Binder replacements against HypA

The target is the hydrogenase maturation nickel metallochaperone HypA from Clostridiaceae.

Target sequence: MHDSFLMQNISKGINEVCRKNNLKKVTLIDISVGFSSHITEKNLLEHLVDLNSEVVDENTQVKVNYEDMPELMAVIKKVEGEKR

Starting binder sequence: VLDGLRAYAREDRRGRVTVRAIIQAPELVRLYRLARRDPSAFSDEERARIEREYRRMLRVIRRVEREAERELAQ

Modelled complex:
Amino acid sequence: MHDSFLMQNISKGINEVCRKNNLKKVTLIDISVGFSSHITEKNLLEHLVDLNSEVVDENTQVKVNYEDMPELMAVIKKVEGEKR
Amino acid sequence: VLDGLRAYAREDRRGRVTVRAIIQAPELVRLYRLARRDPSAFSDEERARIEREYRRMLRVIRRVEREAERELAQ
């Protein structure tokens, strides 16, 4: 499966969440993806530090849950962050 | 791109905010629409799989929406 689309959509989703809620710093990202996804806590954090560097750093806690859902879908269960 | 539930921002005294949202699969939606518009674009097996995955996505969306509604009602 083509994980690059889902990873990009997660990055855009985090950006949108931060923008709508005026977050300056993300401390926790808790997401659910499908059982067949290759997304892990490590590769997601690395990707987000690279693409969402304004709000995500190496100290951001990332939790990935695997649930019954299509491969190209994700659910943000929780994004915790600090307002500006 | 993001079909966010406006899951509530709960803000504490330190300004900490918690948000819930859904990232839909726009690629799956596109495949579903193509399969309906042009049945010959896919085999019967491929078309059945696309429809099954689309229904799975809708069930997840409905579940998450119900969960968010319960949180709002509390």

All structures and effects described here are computed predictions, plausible but untested by experiment.

1. Problem: How does the replacement E11R affect the starting binder?

Solution: Predicted binding is about the same, so the starting design remains the current lead. Glu11, in the binder's first strand, forms a salt bridge with target Lys83, whereas Arg11 finds no lasting partner. Since the charge can be reversed without evident cost, this bridge appears dispensable.

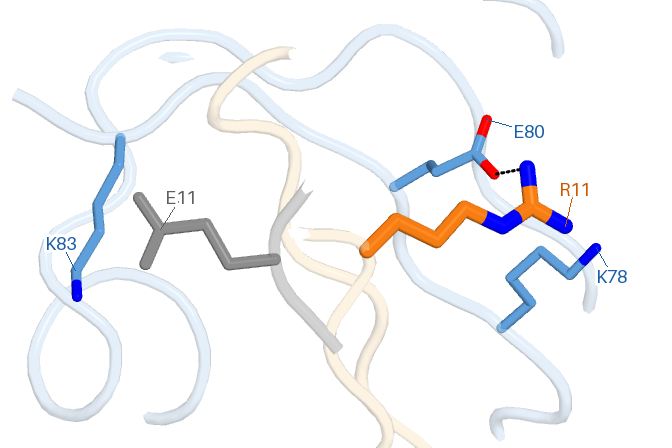
E11R is shown with the old side chain in gray, the new one in orange, and target Lys78, Glu80 and Lys83 in blue. Only one of the repeated predictions is pictured each time, with dashes for its possible hydrogen bonds; only those that persist from model to model count as bonds in the text.

2. Problem: What follows from combining E11I, V19A and R56S?

Solution: The mutant scores level with the current lead and is not kept. Binder Ile11 touches target Lys83 without a salt bridge, and Ala19 keeps its backbone bond to target Val79 but loses target Val17. In the binder's second helix, Ser56 retains target Pro70 while giving up Asp68 and Met69. The contacts do not explain why these losses are tolerated.

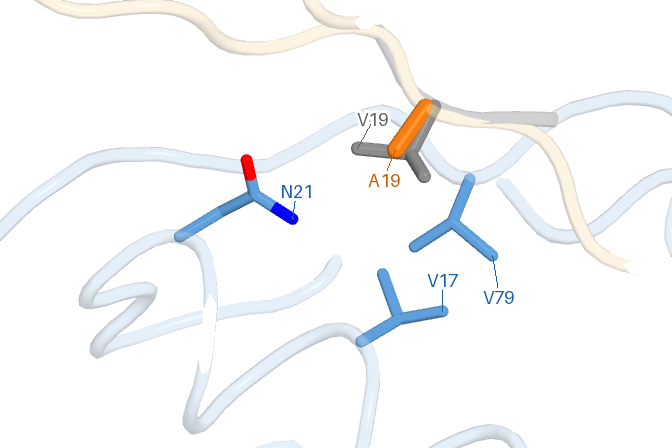
V19A is shown beside target Val17, Asn21 and Val79.

3. Problem: How does a mutant with D3L, A21G and L31R fare?

Solution: Affinity is expected to stay much the same, and the current lead stands. Binder loop residue 21 keeps its backbone hydrogen bond to target Ile76 but loses the packing there, and binder Glu27 leaves target Leu72. Binder positions 3 and 31 have no consistent target contact before or after.

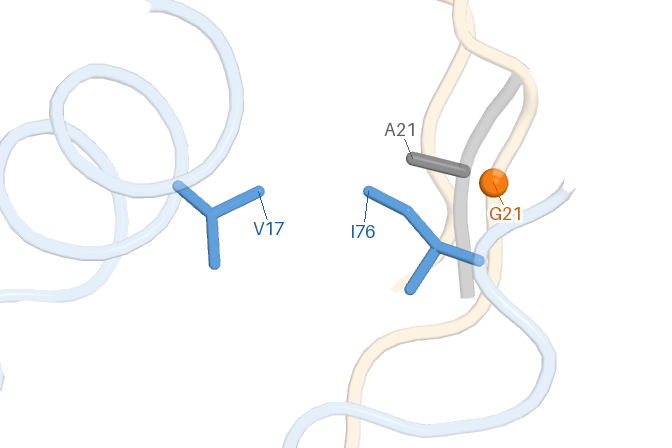
A21G is shown with target Val17 and Ile76.

4. Problem: What does G15Q do in the binder's second strand?

Solution: It is expected neither to help nor to hurt, and is set aside. Binder Gly15 only grazes the end of the target chain, while Gln15 forms a backbone hydrogen bond with target Lys83. That bond does not involve the new side chain and seems to add little.

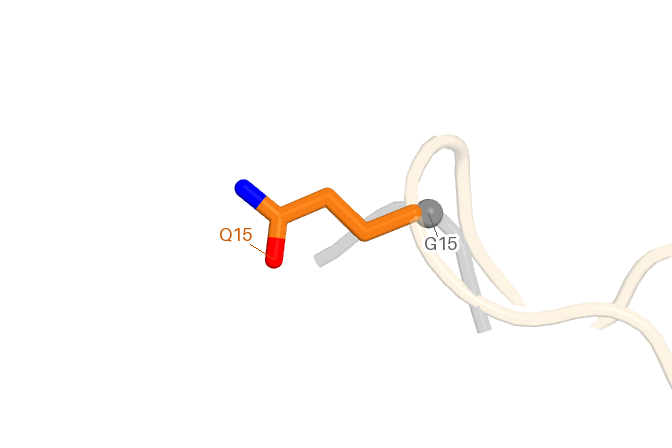
G15Q is shown with no target residue near enough to draw.

5. Problem: What is the joint effect of L2T, V19L and V60F?

Solution: They are expected to reduce affinity and are dropped. Binder Leu19 adds packing against target Asn21 and Val79, and binder Phe60 extends to target Glu67 and Val75. Binder Thr2 loses target Glu16, although nearby Leu5 gains target Gly13. The larger side chains may fit less comfortably despite touching more, but no single replacement can be blamed.

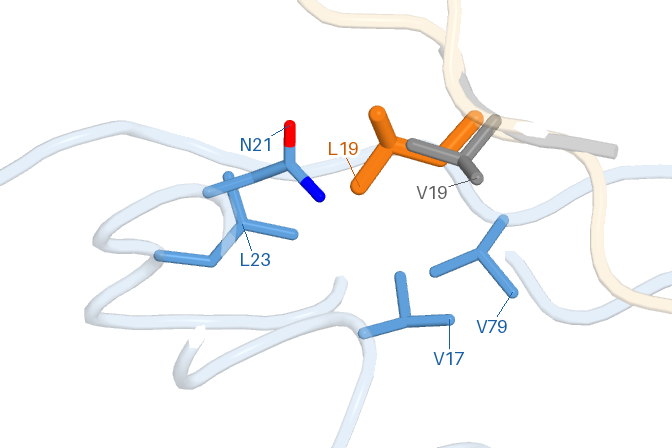
V19L is shown among target Val17, Asn21, Leu23 and Val79.

6. Problem: I23V and E53D each shorten a side chain by one carbon. What happens?

Solution: The pair is predicted to boost binding, and this mutant becomes the current lead. In the binder's third strand, Ile23 lies against target Asn9, Ile10, Ala74 and Ile76, whereas Val23 only brushes the target and loses the backbone bond to Ala74. Binder Asp53 settles against target Pro70, binder Ala21 gains a backbone bond to target Lys77, and binder Ile22 reaches target Val17. The strand may be finding a better seat, though neither replacement is tested alone.

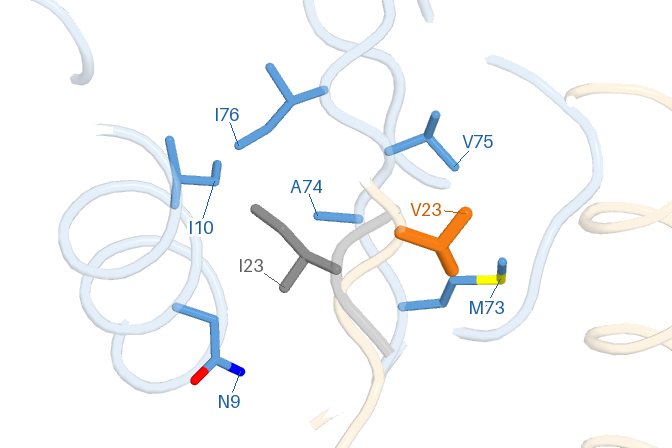
I23V is shown with target Asn9, Ile10 and Met73 through Ile76.

7. Problem: How does the new lead respond to V64R?

Solution: Predicted binding is sharply diminished, so Val64 stays. This residue of the binder's second helix rests on target Val75. Arginine keeps that contact but brings its positive charge close to target Lys77, which also loses its backbone bond to binder Ala21. Charge repulsion that disturbs the strand pairing is a likely cause.

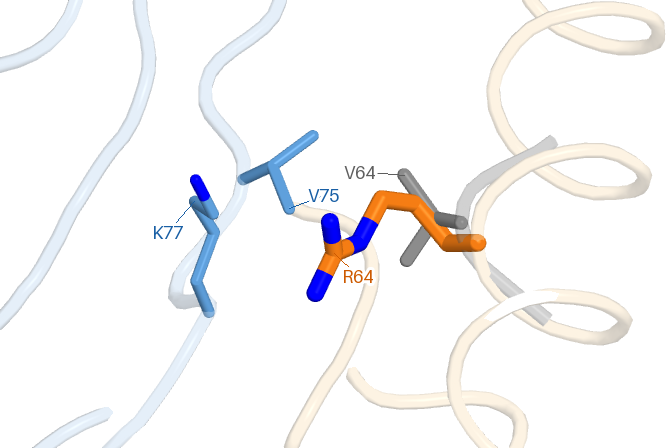
V64R is shown next to target Val75 and Lys77.

8. Problem: Where do E11Y, V17S and M57V leave the design?

Solution: It scores far below the current lead and is discarded. Binder Val17 nestles among target Asn21, Leu23 and Lys83, and the polar serine packs only against Asn21. Binder Val57 still meets target Met73, but its helix neighbors Asp53 and Arg56 lose packing on target Pro70 and Met69, respectively. Binder Tyr11 forfeits a salt bridge already seen to be dispensable, so lost nonpolar packing is the likelier explanation.

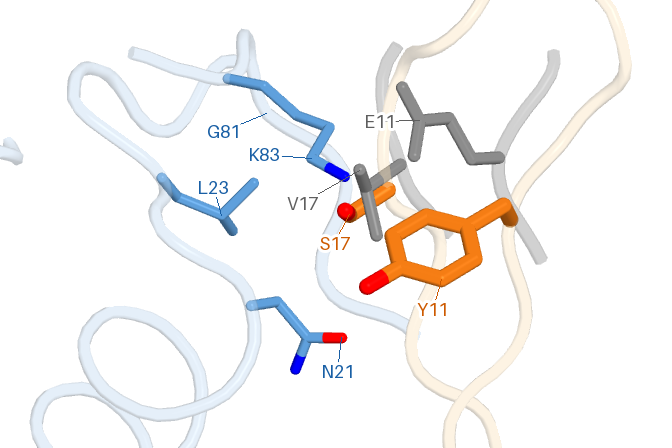
V17S and E11Y are shown with target Asn21, Leu23, Gly81 and Lys83.

9. Problem: What does A21G do on its own in the current lead?

Solution: It is expected to enhance affinity and is carried forward. Binder Gly21 keeps the backbone bond to target Lys77 but not the one to Ile76, and binder Leu28 leaves target Leu72. These losses do not explain the gain, though glycine's flexibility might ease the link between the binder's strands. A21G was also in the neutral mutant 3, so its value may depend on the surrounding sequence.

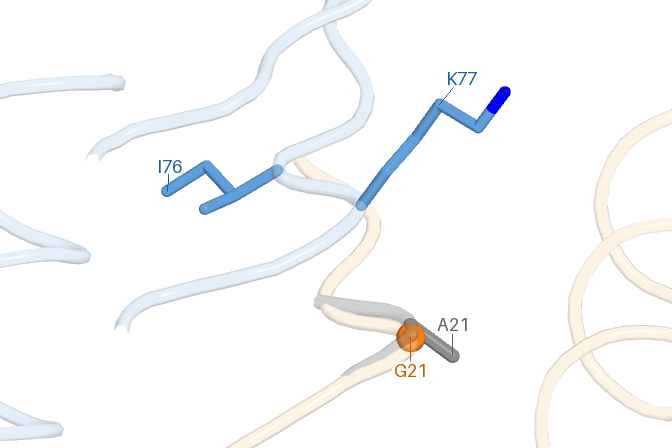
A21G is shown beside target Ile76 and Lys77.

10. Problem: What comes of L5A, R6Q and G21E together?

Solution: They are expected to hurt considerably, and none is kept. Binder positions 5 and 6 have little or no target contact to lose. Binder Glu21 bonds through its backbone to target Ile76 and Lys77, and binder Glu67 gains a salt bridge to that lysine. The contacts look favorable, so the cost may lie in giving up glycine's flexibility, although G21E is not isolated here.

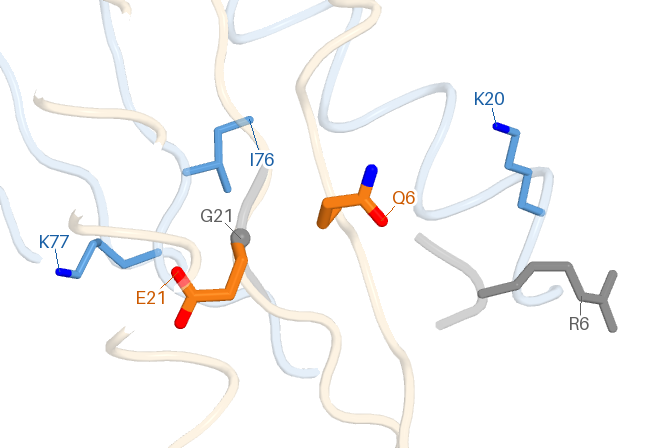
G21E and R6Q are shown with target Lys20, Ile76 and Lys77.

11. Problem: How does a mutant carrying A7S, R20L and Q24L compare?

Solution: It scores above the current lead and takes its place. Binder Leu24 keeps glutamine's contacts with target Asn9 and Ala74 and adds nonpolar packing on Ile10 and Ile76. Binder Leu20 lies against target Lys78 without arginine's like charge, and binder Glu71 now forms a salt bridge with that lysine. Binder Ser7 makes no stable contact. Better hydrophobic burial and relief of repulsion may both contribute.

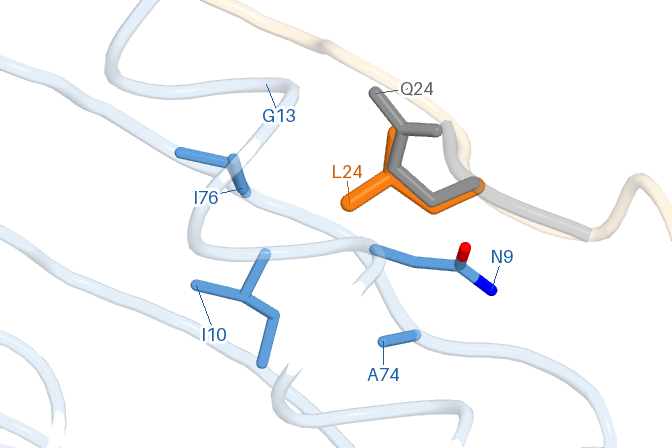
Q24L is shown among target Asn9, Ile10, Gly13, Ala74 and Ile76.

12. Problem: What is predicted for I22L, A25D and E67M?

Solution: The set is expected to reduce affinity greatly and is rejected. Binder Ile22 both packs against target Ile76 and bonds to its backbone, while Leu22 does neither. Binder Asp25 shifts from target Met73 to Leu72, and binder Met67 meets target Lys77. Isoleucine's branching near the backbone suits strands and may preserve the pairing, but aspartate's charge beside nonpolar residues could matter too.

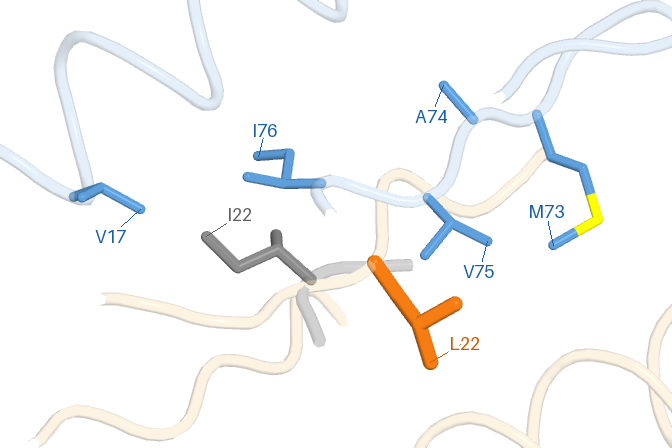
I22L is shown with target Val17 and Met73 through Ile76.

13. Problem: T18F and R56F introduce two aromatic rings. What is the result?

Solution: The mutant scores far below the current lead, which is retained. Binder Phe56 lies against target Asp68, Met69 and Pro70 but cannot reproduce arginine's salt bridge to Asp68 or its hydrogen bond to the Met69 backbone. Binder Phe18 loses target Lys78, and binder Leu28 and Val60 also shed contacts. Because serine at binder position 56 was tolerated in mutant 2, ring bulk may matter more than the missing polar bonds.

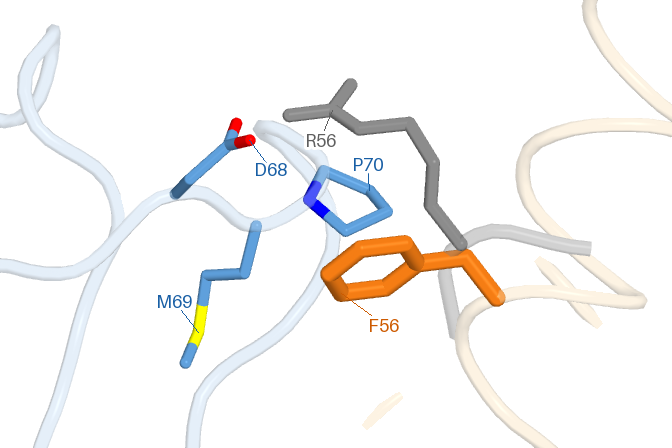
R56F is shown against target Asp68, Met69 and Pro70.

14. Problem: What if R56F comes with V60F and E67K instead?

Solution: This combination is predicted to diminish binding severely and is not adopted. Binder Phe56 loses target Asp68, and binder Phe60 trades target Met69 for Val75. Binder Leu28 leaves target Pro70 and Leu72, binder Arg63 loses its salt bridge to target Glu67, and binder Lys67 has no steady partner. The rings may unseat the binder's helices, though the charge reversal could share the blame.

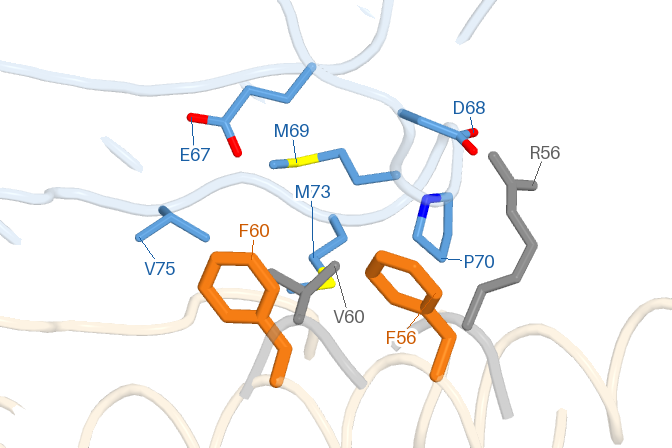
R56F and V60F are shown with target Glu67 through Pro70, Met73 and Val75.

15. Problem: How does A9N in the binder's first strand perform?

Solution: Expected affinity is essentially unchanged, and Ala9 stays. The alanine scarcely reaches target Asn21, while asparagine forms a hydrogen bond with it. Such a bond may merely replace those both amides would otherwise make with water.

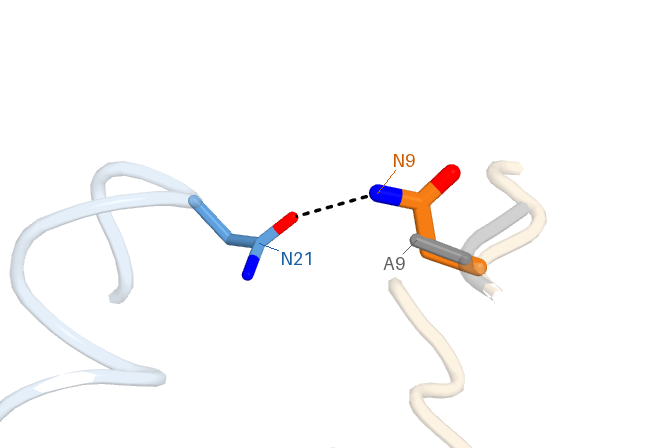
A9N is shown beside target Asn21.

16. Problem: What is the effect of L20M with L28M?

Solution: The pair is expected to hurt, so both leucines remain. Binder Met20 still touches target Lys78, and Met28, in the binder's first helix, still touches target Pro70 and Leu72. The contacts offer no clear reason, though methionine's more flexible chain may cost more to hold in place.

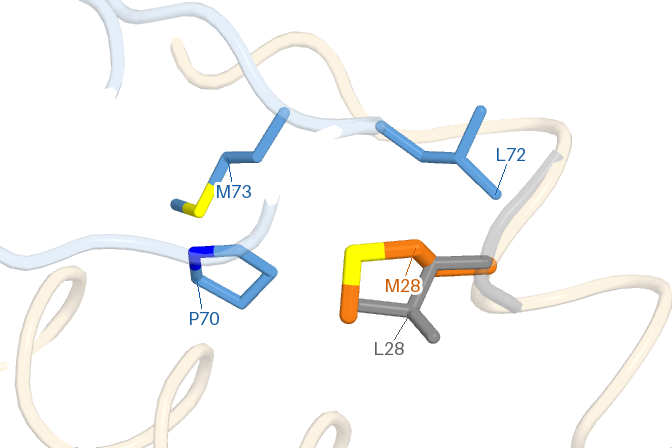
L28M is shown with target Pro70, Leu72 and Met73.

17. Problem: E11Q removes a negative charge. What follows?

Solution: The mutant scores about even with the current lead and is left behind. Binder Gln11 still leans on target Lys83, with a hydrogen bond in place of the salt bridge. As with E11R, charge here seems to matter little.

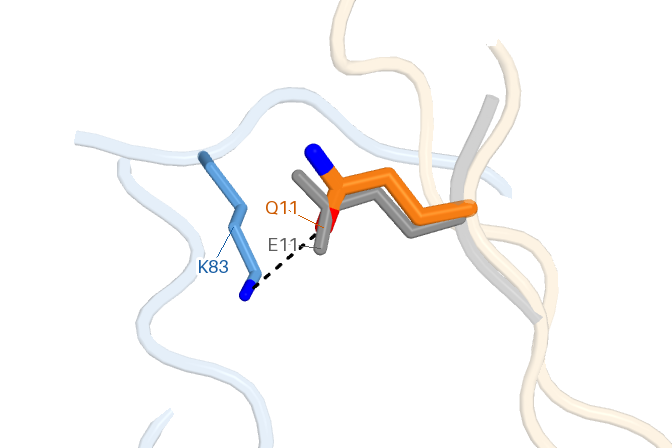
E11Q is shown next to target Lys83.

18. Problem: How do V19I, L20Y and A25N affect the design?

Solution: They are predicted to diminish binding and are not carried forward. Binder Ile19 adds contact with target Asn21, but binder Asn25 only skims target Met73, and binder Leu28 loses target Leu72. Binder Tyr20 stays on target Lys78, whose salt bridge to binder Glu71 disappears. All three side chains grow, which may displace useful neighboring contacts.

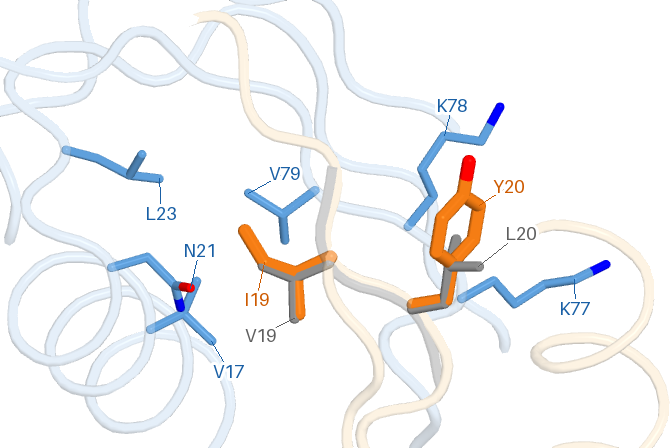
V19I and L20Y are shown with target Val17, Asn21, Leu23 and Lys77 through Val79.

19. Problem: What happens with E27T and R56K?

Solution: The mutant scores below the current lead, which stays in place. Binder Lys56 preserves the salt bridge to target Asp68 but lacks the hydrogen bond to the Met69 backbone. Binder Thr27 still meets target Leu72, while binder Leu28 loses it and binder Leu24 loses target Asn9. Arginine's broad tip may fit this loop better than lysine's, but serine was tolerated in an earlier design and E27T may contribute.

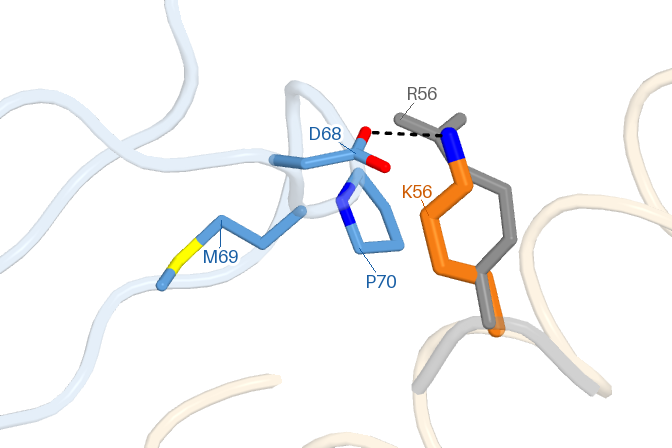
R56K is shown against target Asp68, Met69 and Pro70.

The best design overall is mutant 11, which carries A7S, R20L, A21G, I23V, Q24L and E53D. It scores far above the starting design, and its interface is predicted with confidence.

Final binder sequence: VLDGLRSYAREDRRGRVTVLGIVLAPELVRLYRLARRDPSAFSDEERARIERDYRRMLRVIRRVEREAERELAQ

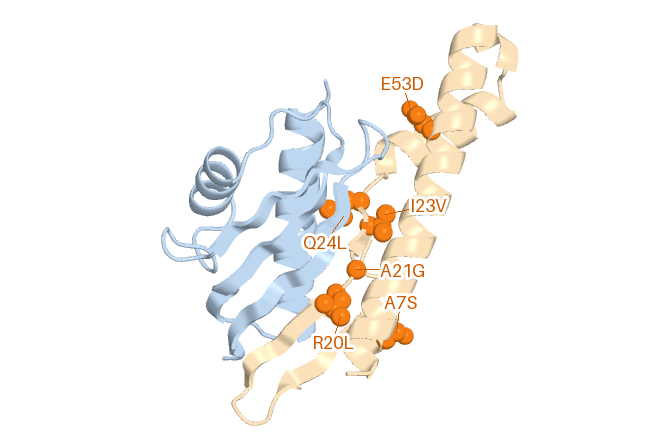
The final complex is shown with the target in pale blue, the binder in pale orange, and side chains that differ from the start as orange spheres.

The predictions favor a binder that pairs its backbone with the target strand from Ala74 to Lys83, using binder positions 15, 17, 19, 21, 22 and 24. Along this stretch they favor glycine at 21 and aliphatic side chains around it: binder Val17 against target Leu23, binder Val19 against target Val17, binder Ile22 against target Ile76, and binder Leu24 against target Ile10 and Ile76. Near target Lys78, the preferred arrangement is an uncharged binder Leu20 with an acidic binder Glu71.

On the binder's helices, the favored designs cover target Met69, Pro70, Leu72, Met73 and Val75 with the binder's nonpolar Leu28, Met57, Val60 and Val64. Binder Asp53, gained together with Val23, rests on target Pro70, and binder Arg56 engages target Asp68 and the Met69 backbone.

The clearest thing to avoid is arginine at binder position 64, next to target Lys77. Combined replacements also argue, less directly, against aromatic rings at binder positions 56 and 60, serine at 17, glutamate at 21 and leucine at 22. Adjusting polar contacts at binder positions 9, 11 and 15 makes little predicted difference.